# A nanobody against a plasmid maintenance system killer protein

The binder covers a mostly loop and helix surface of a bacterial plasmid maintenance system killer protein, where exposed aromatic rings lie among acidic side chains and the target's amino terminus. Structures and outcomes alike come from computer prediction, and none is measured.

Target sequence: MIKNFKDKETERLFKTGISKKLPSHIIKTAIRKLDMLDAAYEIKDLEIPPGNRLERLKGNLKEYYSIRINDQYRIIFKFEQGNAYDVQIIDYHK

Starting nanobody: QVQLVESGGGLVQAGGSLRLSCTASGRSFSLYNFAWFRQAPGKERDRVSAIRFGGDRTWYHDSVKGRFTISRDNAKNTVYLQMNSLKPEDTAVYYCAAREGPRGRLRRSKIYWGQGTQVTVSS

Here is the predicted structure of the unmutated complex.
């Protein structure tokens, strides 16, 4: 389950379903992906559906996993013992 | 809204067994995800086991795997935690928690809690 958030906008979206700062076209997908994260018991639960593109990040973010919202946005988080920490929606275009 | 009442706690010797029950009042029991949490003095409340609505997906914290079994009886509106091979480290107040699944009508921040039941494991 999600225990905490890295930023207030991600927290507001998860708790209220509303965001003024995130693009409106990602809101429904972002909510659905946050719900998947909150429902996950193990990191492997997030391998399905494959469109999540579950990966472990590298470098300064090596403790983080990511799941995809679209080509530009991802959810990043730490995961341990059925809980997600430091959950944040980021602009991840490269 | 759901109300949860735990029972089955008590004092038991190490190596013993207890069965906790959580009875939910209200309709829609079958739509809820349930979990058991425990809180020892001076520690945060931690989830030890969970069971999803509509399926047999269960989860156990590594500290209780192989010793604890969660189950649900939708006809009795009751969730159980069978605790075997109990250790002094399992001593805590055990709480039943409920949340509509998969998302429910409420956001993830809405969890319903019971009052808790004390489990004490003596050496």
């Amino acid at each position: 389950m999600i225990k905490n958030f890295k930023d207030k906008e991600t927290e507001r979206l998860f708790k209220t379903g509303i965001s003024k700062k995130l693009p409106s076209h990602i809101i429904k997908t972002a909510i659905r992906k946050l719900d998947m994260l909150d429902a996950a018991y193990e990191i492997k639960d997030l391998e399905i559906p494959p469109g999540n593109r579950l990966e472990r990040l590298k470098g300064n973010l090596k403790e983080y996993y990511s799941i995809r919202i679209n080509d530009q946005y991802r959810i990043i988080f730490k995961f341990e013992q059925g809980n997600a920490y430091d959950v944040q929606i980021i602009d991840y275009h490269k | 809204q759901v109300q949860l009442v735990e029972s089955g706690g008590g004092l038991v010797q190490a190596g013993g067994s207890l069965r906790l029950s959580c009875t939910a009042s209200g309709r829609s029991f079958s739509l809820y995800n349930f979990a058991w949490f425990r809180q020892a003095p001076g520690k945060e409340r931690d989830r030890v086991s969970a069971i999803r609505f509509g399926g047999d997906r269960t989860w156990y914290h590594d500290s209780v795997k192989g010793r604890f079994t969660i189950s649900r009886d939708n006809a009795k509106n009751t969730v159980y935690l069978q605790m075997n091979s109990l250790k002094p480290e399992d001593t805590a107040v055990y709480y039943c928690a409920a949340r509509e699944g998969p998302r429910g009508r409420l956001r993830r921040s809405k969890i319903y809690w019971g009052q808790g039941t004390q489990v004490t494991v003596s050496s």

Numbering runs sequentially along each chain, without an antibody scheme. At the outset, the binder's CDR2 loop meets the target around Tyr41, its framework lies against target Met1, Gln81 and Gly82, and its CDR3 loop reaches target Phe14, Lys15, Thr16, Asp35 and Asp38. Each mutant is made from the best design so far and compared with it.

## The arginine-bearing loops

The first mutant carries R57I in CDR2. Binder Arg57 lies against target Tyr41 and forms a salt bridge with target Asp45. For this variant, predicted binding deteriorates, and the starting design stays. No reliable binding arrangement emerges. Isoleucine is short, branched and uncharged, so the likely cost is the lost pairing with Asp45.

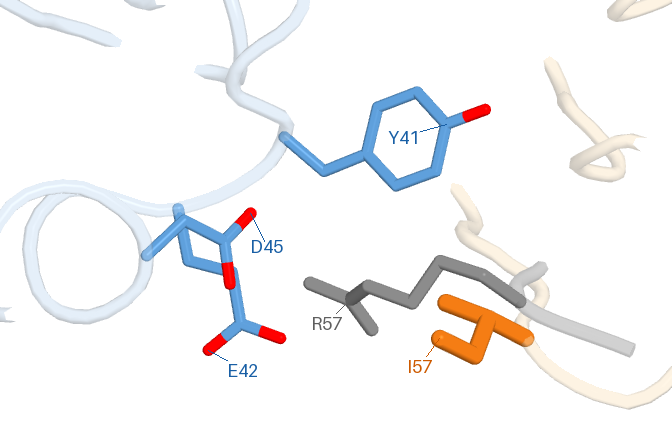
R57I beside target Tyr41, Glu42 and Asp45, with the old side chain gray, the new one orange and target residues blue. Only one of the repeated predictions is pictured each time, with dashes for its possible hydrogen bonds; the discussion ignores those that don't recur across predictions.

Next door, T58A trims a binder threonine that only grazes target Tyr41. Given this replacement, the model expects diminished binding, and it is dropped. The mutant cannot be placed with confidence. So faint a contact hardly explains the loss, though the branched threonine may help hold its strand in shape.

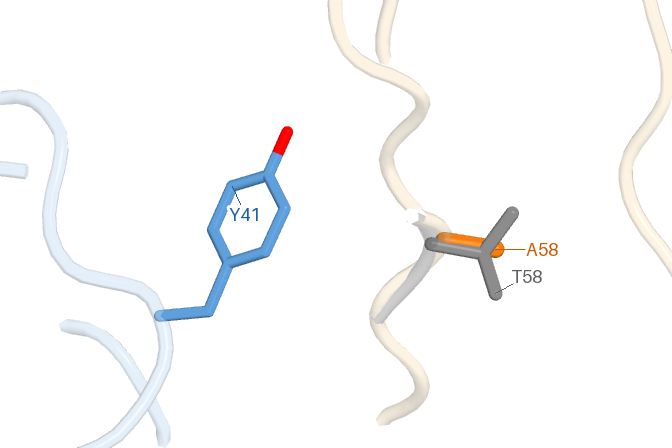
T58A near target Tyr41, with the mutant laid onto the earlier design's pose.

In CDR3, R107K replaces an arginine resting on target Lys15 and Thr16. With this change, affinity will probably stay about where it is, and the starting design remains. The lysine makes no lasting contact, which suggests that the arginine's contacts contribute little.

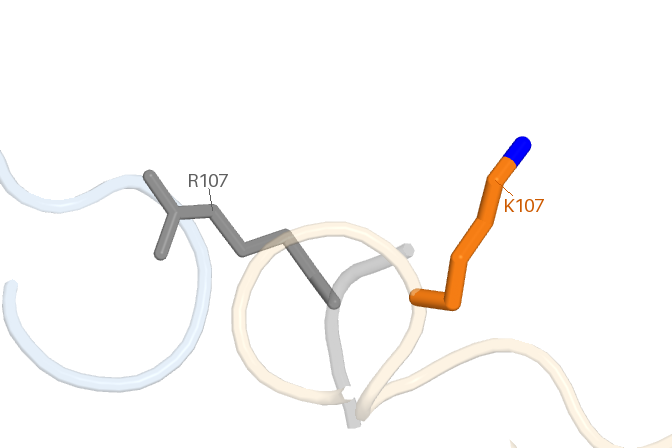
R107K, with the old binder laid onto the new pose and no target residue close enough to draw.

The next mutant pairs R57K with R103G. Binder Arg57 touches target Tyr41 and Asp45, while Arg103 in CDR3 has no regular partner. The pair is classed as roughly affinity-neutral in the prediction and is not kept. Lys57 preserves both contacts and adds a salt bridge to target Glu42, and Gly103 stays out of contact. Unlike isoleucine, lysine retains the reach and positive charge that seem to suit this acidic spot.

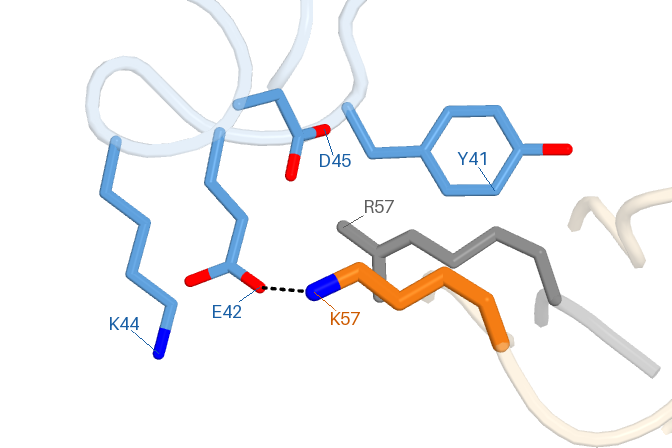
R57K with target Tyr41, Glu42, Lys44 and Asp45.

## CDR2 and the tyrosine loop

I51P, W59R and R108L arrive together. Binder Ile51 brushes target Tyr41. Trp59 hydrogen-bonds to that tyrosine's backbone and covers Tyr41, Gln81 and Gly82, while Arg108 rests on target Phe14 and pairs with Asp35. Once these replacements are made, the binder is expected to grip more loosely, so they are discarded. No dependable complex is found. Proline could distort the strand, arginine lacks tryptophan's broad ring, and leucine cannot form a salt bridge, but their effects cannot be separated.

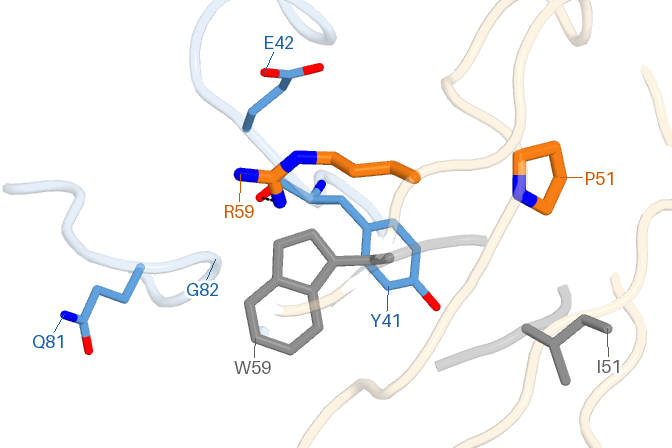
W59R and I51P with target Tyr41, Glu42, Gln81 and Gly82.

Another mutant combines A50W, R52F and R103H. Binder Ala50 and Arg52 both touch target Tyr41, Arg52 also hydrogen-bonds to the backbone of target Ala39, and Arg103 is unengaged. Applied to this binder, the set is predicted to be detrimental and is left behind. The binding position becomes uncertain. Tryptophan may crowd the tyrosine, and phenylalanine cannot donate the arginine's hydrogen bond; either could contribute.

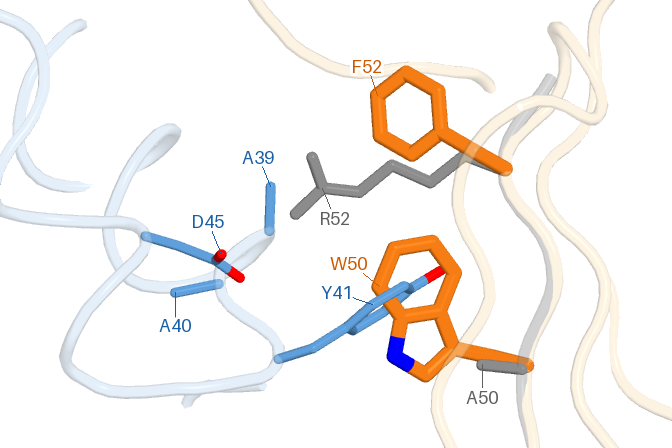
A50W and R52F near target Ala39, Ala40, Tyr41 and Asp45, with the mutant laid onto the earlier design's pose.

D56S changes a CDR2 aspartate that has no persistent contact with the target. For this variant, predicted binding improves, and it becomes the best design so far. Ser56 has no persistent contact either, so the contacts do not explain the gain. Altered loop shape or less repulsion from the target's acidic patch are possibilities.

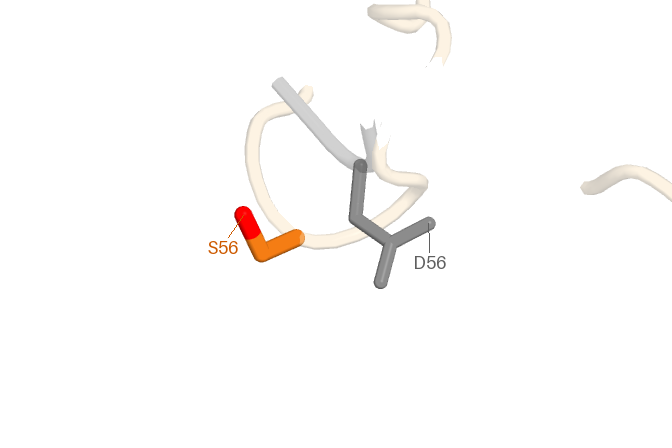
D56S, with no target residue close enough to draw.

With Ser56 in place, the next mutant carries R52H, R57N and R108I. Binder Arg52 and Arg57 contact target Tyr41 and hold Ala39 and Asp45, respectively, while Arg108 now only skims target Lys15. Given these replacements, the model expects greatly diminished binding, and none is retained. It finds no convincing placement. Three long, positive side chains disappear at once, and the two in CDR2 seem the likelier losses because they had more substantial contacts.

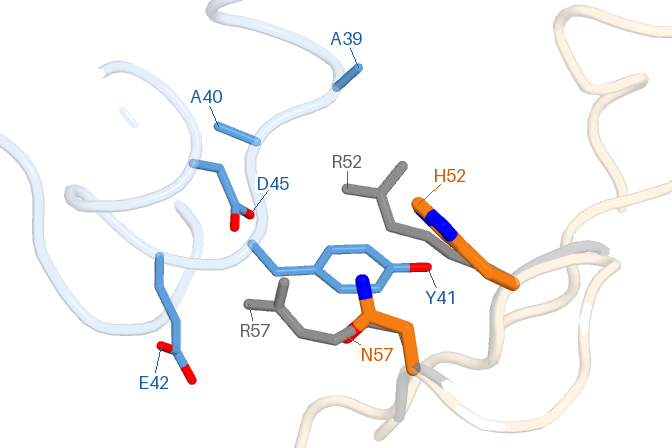
R52H and R57N near target Ala39, Tyr41, Glu42 and Asp45, with the mutant laid onto the earlier design's pose.

## The rim of the tyrosine site

N33E in CDR1 and G54D in CDR2 alter two binder residues that lack regular target contacts. With both replacements, affinity will probably increase, and this mutant becomes the best design so far. Glu33 just reaches target Tyr41, Asp54 stays clear of the target, and binder Trp59 regains its hydrogen bond to the Tyr41 backbone. The longer side chain at 33 may help enclose the tyrosine, although neither replacement is tested alone.

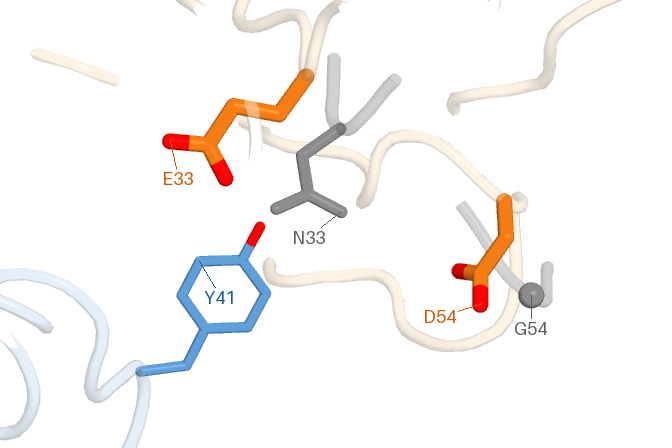
N33E and G54D with target Tyr41.

R57K returns, now alongside G101L and R107G in CDR3. Binder Arg57 still touches target Tyr41 and Asp45, whereas Gly101 and, by this stage, Arg107 have no stable contacts. The prediction classes this mutant as strongly affinity-enhancing, and all three replacements are carried forward.

Lys57 stays against Tyr41 and bridges both Glu42 and Asp45 of the target. Leu101 settles on target Ala39, and Gly107 lightly touches Lys15. Elsewhere in the binder, Glu33 now presses against Tyr41 and hydrogen-bonds to it, Arg99 gains contact with target Met1, and Trp59 loses its backbone hydrogen bond. Added nonpolar contact and a closer fit around the tyrosine plausibly contribute. No single replacement earns the credit, particularly as R57K earlier belonged to a neutral pair.

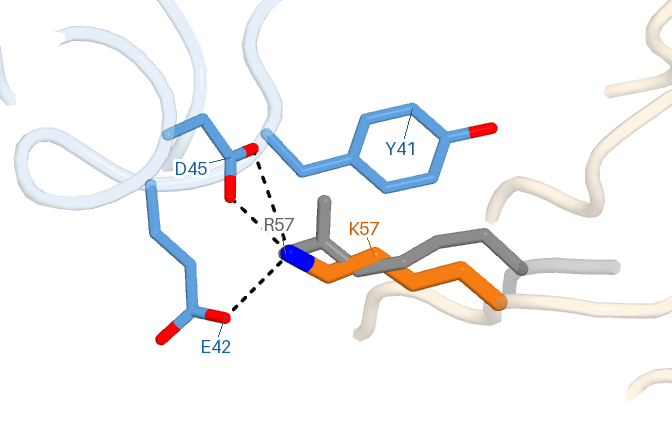
R57K with target Tyr41, Glu42 and Asp45.

## Side chains facing Tyr41

E33L and A50L put leucines in place of two binder residues touching target Tyr41, of which Glu33 also supplies a hydrogen bond. Once they are made, the binder is expected to grip far more loosely, and the pair is rejected. The complex has no well-defined arrangement. Leucine cannot accept the hydrogen bond at 33 and may be too large at 50, so a greasier surface need not be a better fit for this ring.

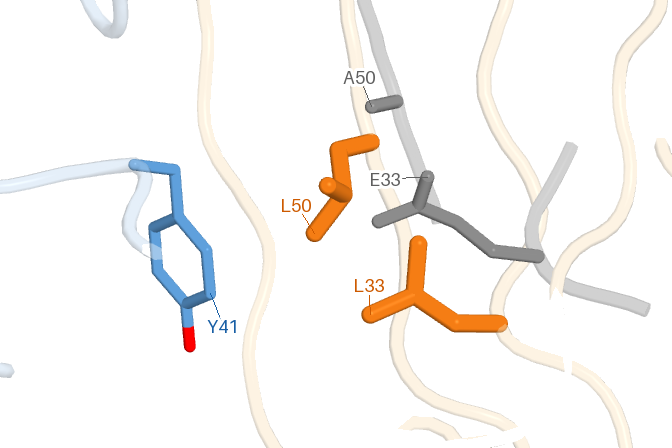
A50L and E33L with target Tyr41.

R52S alone shortens the binder arginine that lies along target Tyr41 and bonds to the Ala39 backbone. Applied to this binder, it is predicted to be highly detrimental, and Arg52 stays. No trustworthy docking results. Serine is probably too short for either role. This isolates a dependence on position 52 that the phenylalanine and histidine mutants could only suggest.

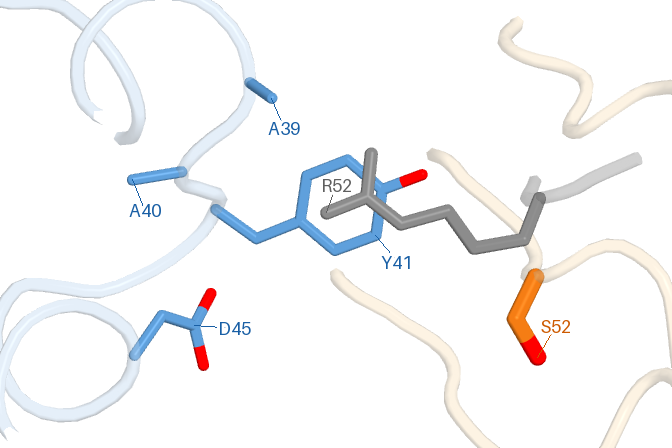
R52S with target Ala39, Ala40, Tyr41 and Asp45.

K57D reverses the charge of the binder lysine that contacts target Tyr41, Glu42 and Asp45. For this variant, predicted binding deteriorates sharply, and Lys57 is retained. The model cannot settle on a placement. An aspartate facing two carboxylates probably turns attraction into repulsion, in keeping with the poor showing of the mutants with uncharged residues here.

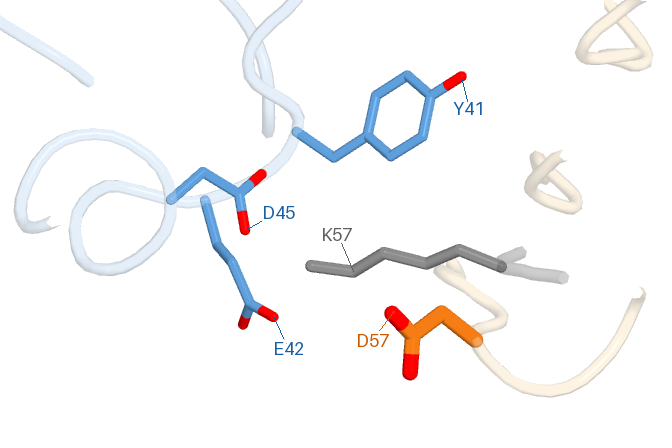
K57D with target Tyr41, Glu42 and Asp45.

A50L now appears by itself, enlarging the binder alanine that sits against target Tyr41. Given this replacement, the model expects much weaker binding, and Ala50 stays. Leu50 still touches the tyrosine, but the binder shifts. Its Glu33 loses hold of Tyr41, and its Arg47 loses a hydrogen bond to the target's Gly82 backbone. New hydrogen bonds from binder Asp46 to target Asn83 and from Trp59 to the Tyr41 backbone apparently do not compensate. The likely cause is crowding, which could also account for the double leucine mutant.

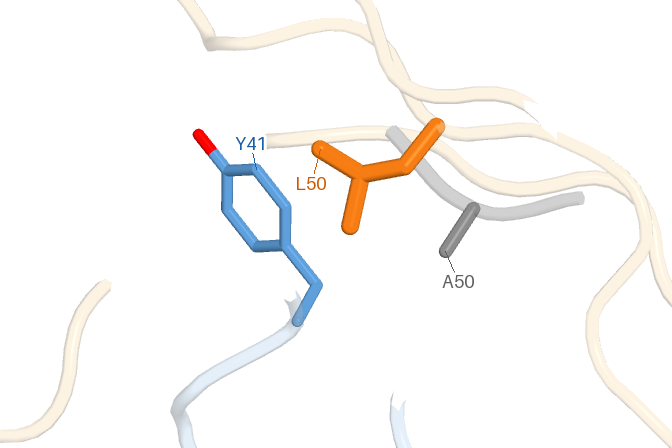
A50L with target Tyr41.

## CDR3 and the helical edge

R103Y and L106H alter CDR3, where binder Arg103 now rests on target Phe14 and Leu106 grazes Thr16. With this pair, affinity will probably decrease, and the best design so far is unchanged. Tyr103 lies on target Ala39 instead, His106 finds no steady partner, and the binder moves.

Binder Arg47 trades target Met1 and Gly82 for Tyr41, and Arg52 loses its bond to Ala39. Binder Arg45 and Trp59 gain hydrogen bonds to target Lys3 and Tyr41, respectively. The altered loop seems to displace more useful contacts than it creates.

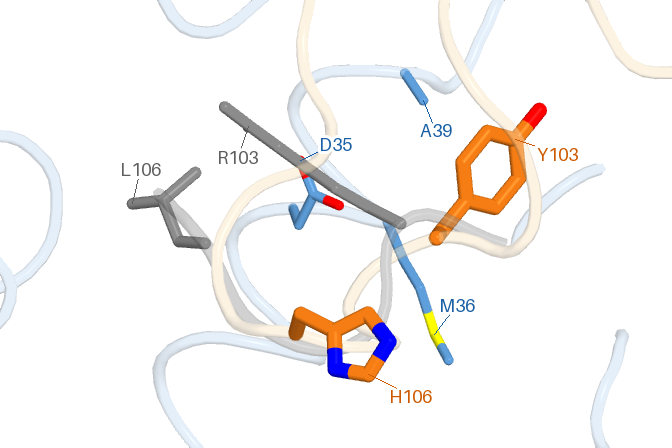
R103Y and L106H near target Asp35, Met36 and Ala39, with the old binder laid onto the new pose.

Another mutant carries R52E, R103S and I111V. Binder Arg52 holds target Ala39 and Tyr41, Arg103 touches Phe14, and Ile111 brushes Met1. The prediction classes it as strongly affinity-reducing, and it is set aside. Its position on the target is unresolved. Glutamate cannot donate a hydrogen bond to a backbone carbonyl and brings negative charge toward an acidic surface. Since R52S alone causes a large predicted loss, R52E is the leading suspect, though the others may contribute.

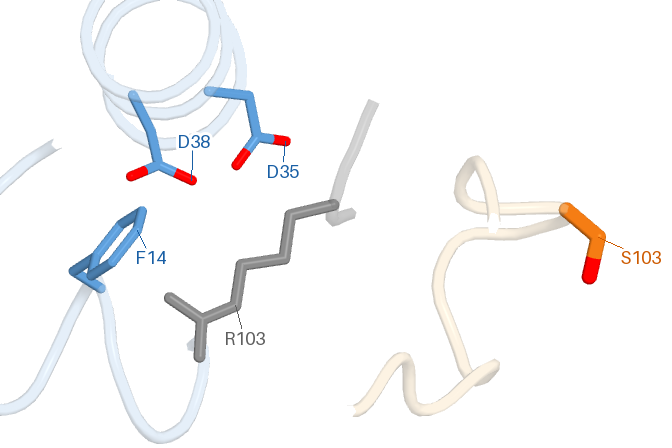
R103S near target Phe14, Asp35 and Asp38, with the mutant laid onto the earlier design's pose.

A50Y, R103F and L106E replace binder residues that touch target Tyr41, Phe14 and, faintly, Thr16, respectively. Once they are made, the binder is expected to grip much more loosely, and they are not adopted. Tyr50 contacts Tyr41, Phe103 only skims target Ala39, and Glu106 has no consistent contact.

The binder shifts, gaining hydrogen bonds from its Arg45, Asp46 and Arg47 to target Lys3, Asn83 and Asp38. However, Glu33 leaves Tyr41 and Arg52 loses its bond to Ala39. The resemblance to A50L suggests crowding again, possibly compounded by the CDR3 changes.

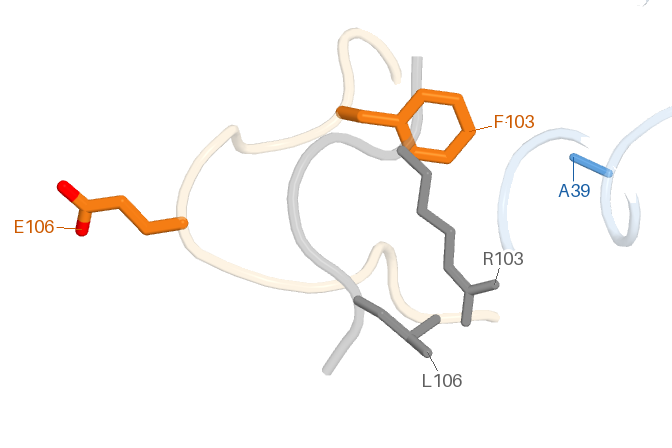
R103F and L106E near target Ala39, with the old binder laid onto the new pose.

## The whole interface

The best design overall carries N33E, G54D, D56S, R57K, G101L and R107G. It is predicted to bind far better than the starting nanobody, and its interface is modelled with confidence.

Final sequence: QVQLVESGGGLVQAGGSLRLSCTASGRSFSLYEFAWFRQAPGKERDRVSAIRFDGSKTWYHDSVKGRFTISRDNAKNTVYLQMNSLKPEDTAVYYCAARELPRGRLGRSKIYWGQGTQVTVSS

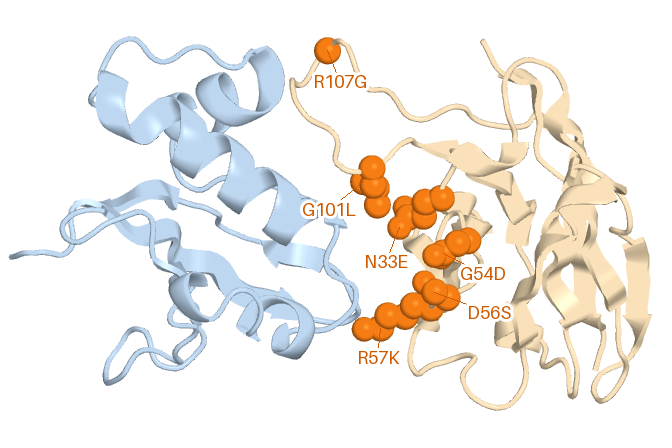
The final complex, with the target pale blue, the binder pale orange and side chains that differ from the start shown as orange spheres.

The predictions favor a binder that closely surrounds target Tyr41. That means a small alanine at 50, a long hydrogen-bond donor such as arginine at 52 to reach the Ala39 backbone, and a long, positive side chain at 57 facing Glu42 and Asp45. Binder Glu33 and the Ile51 backbone add hydrogen bonds to the tyrosine, Trp59 spans it and the Gln81 loop, and threonine is preferred to alanine at 58.

Around this center, binder Phe37, Arg47, His61 and Asp62 cover target Met1, Gln81 and Gly82. In CDR3, Arg99 pairs with target Asp38, nonpolar Leu101 covers Ala39, and Arg103 rests on Phe14, though none of these contacts is tested alone. The predictions argue against bulk at 50, against shortening Arg52 or removing the positive charge at 57, and against replacements that gain peripheral contacts while pulling the binder out of its fit around Tyr41.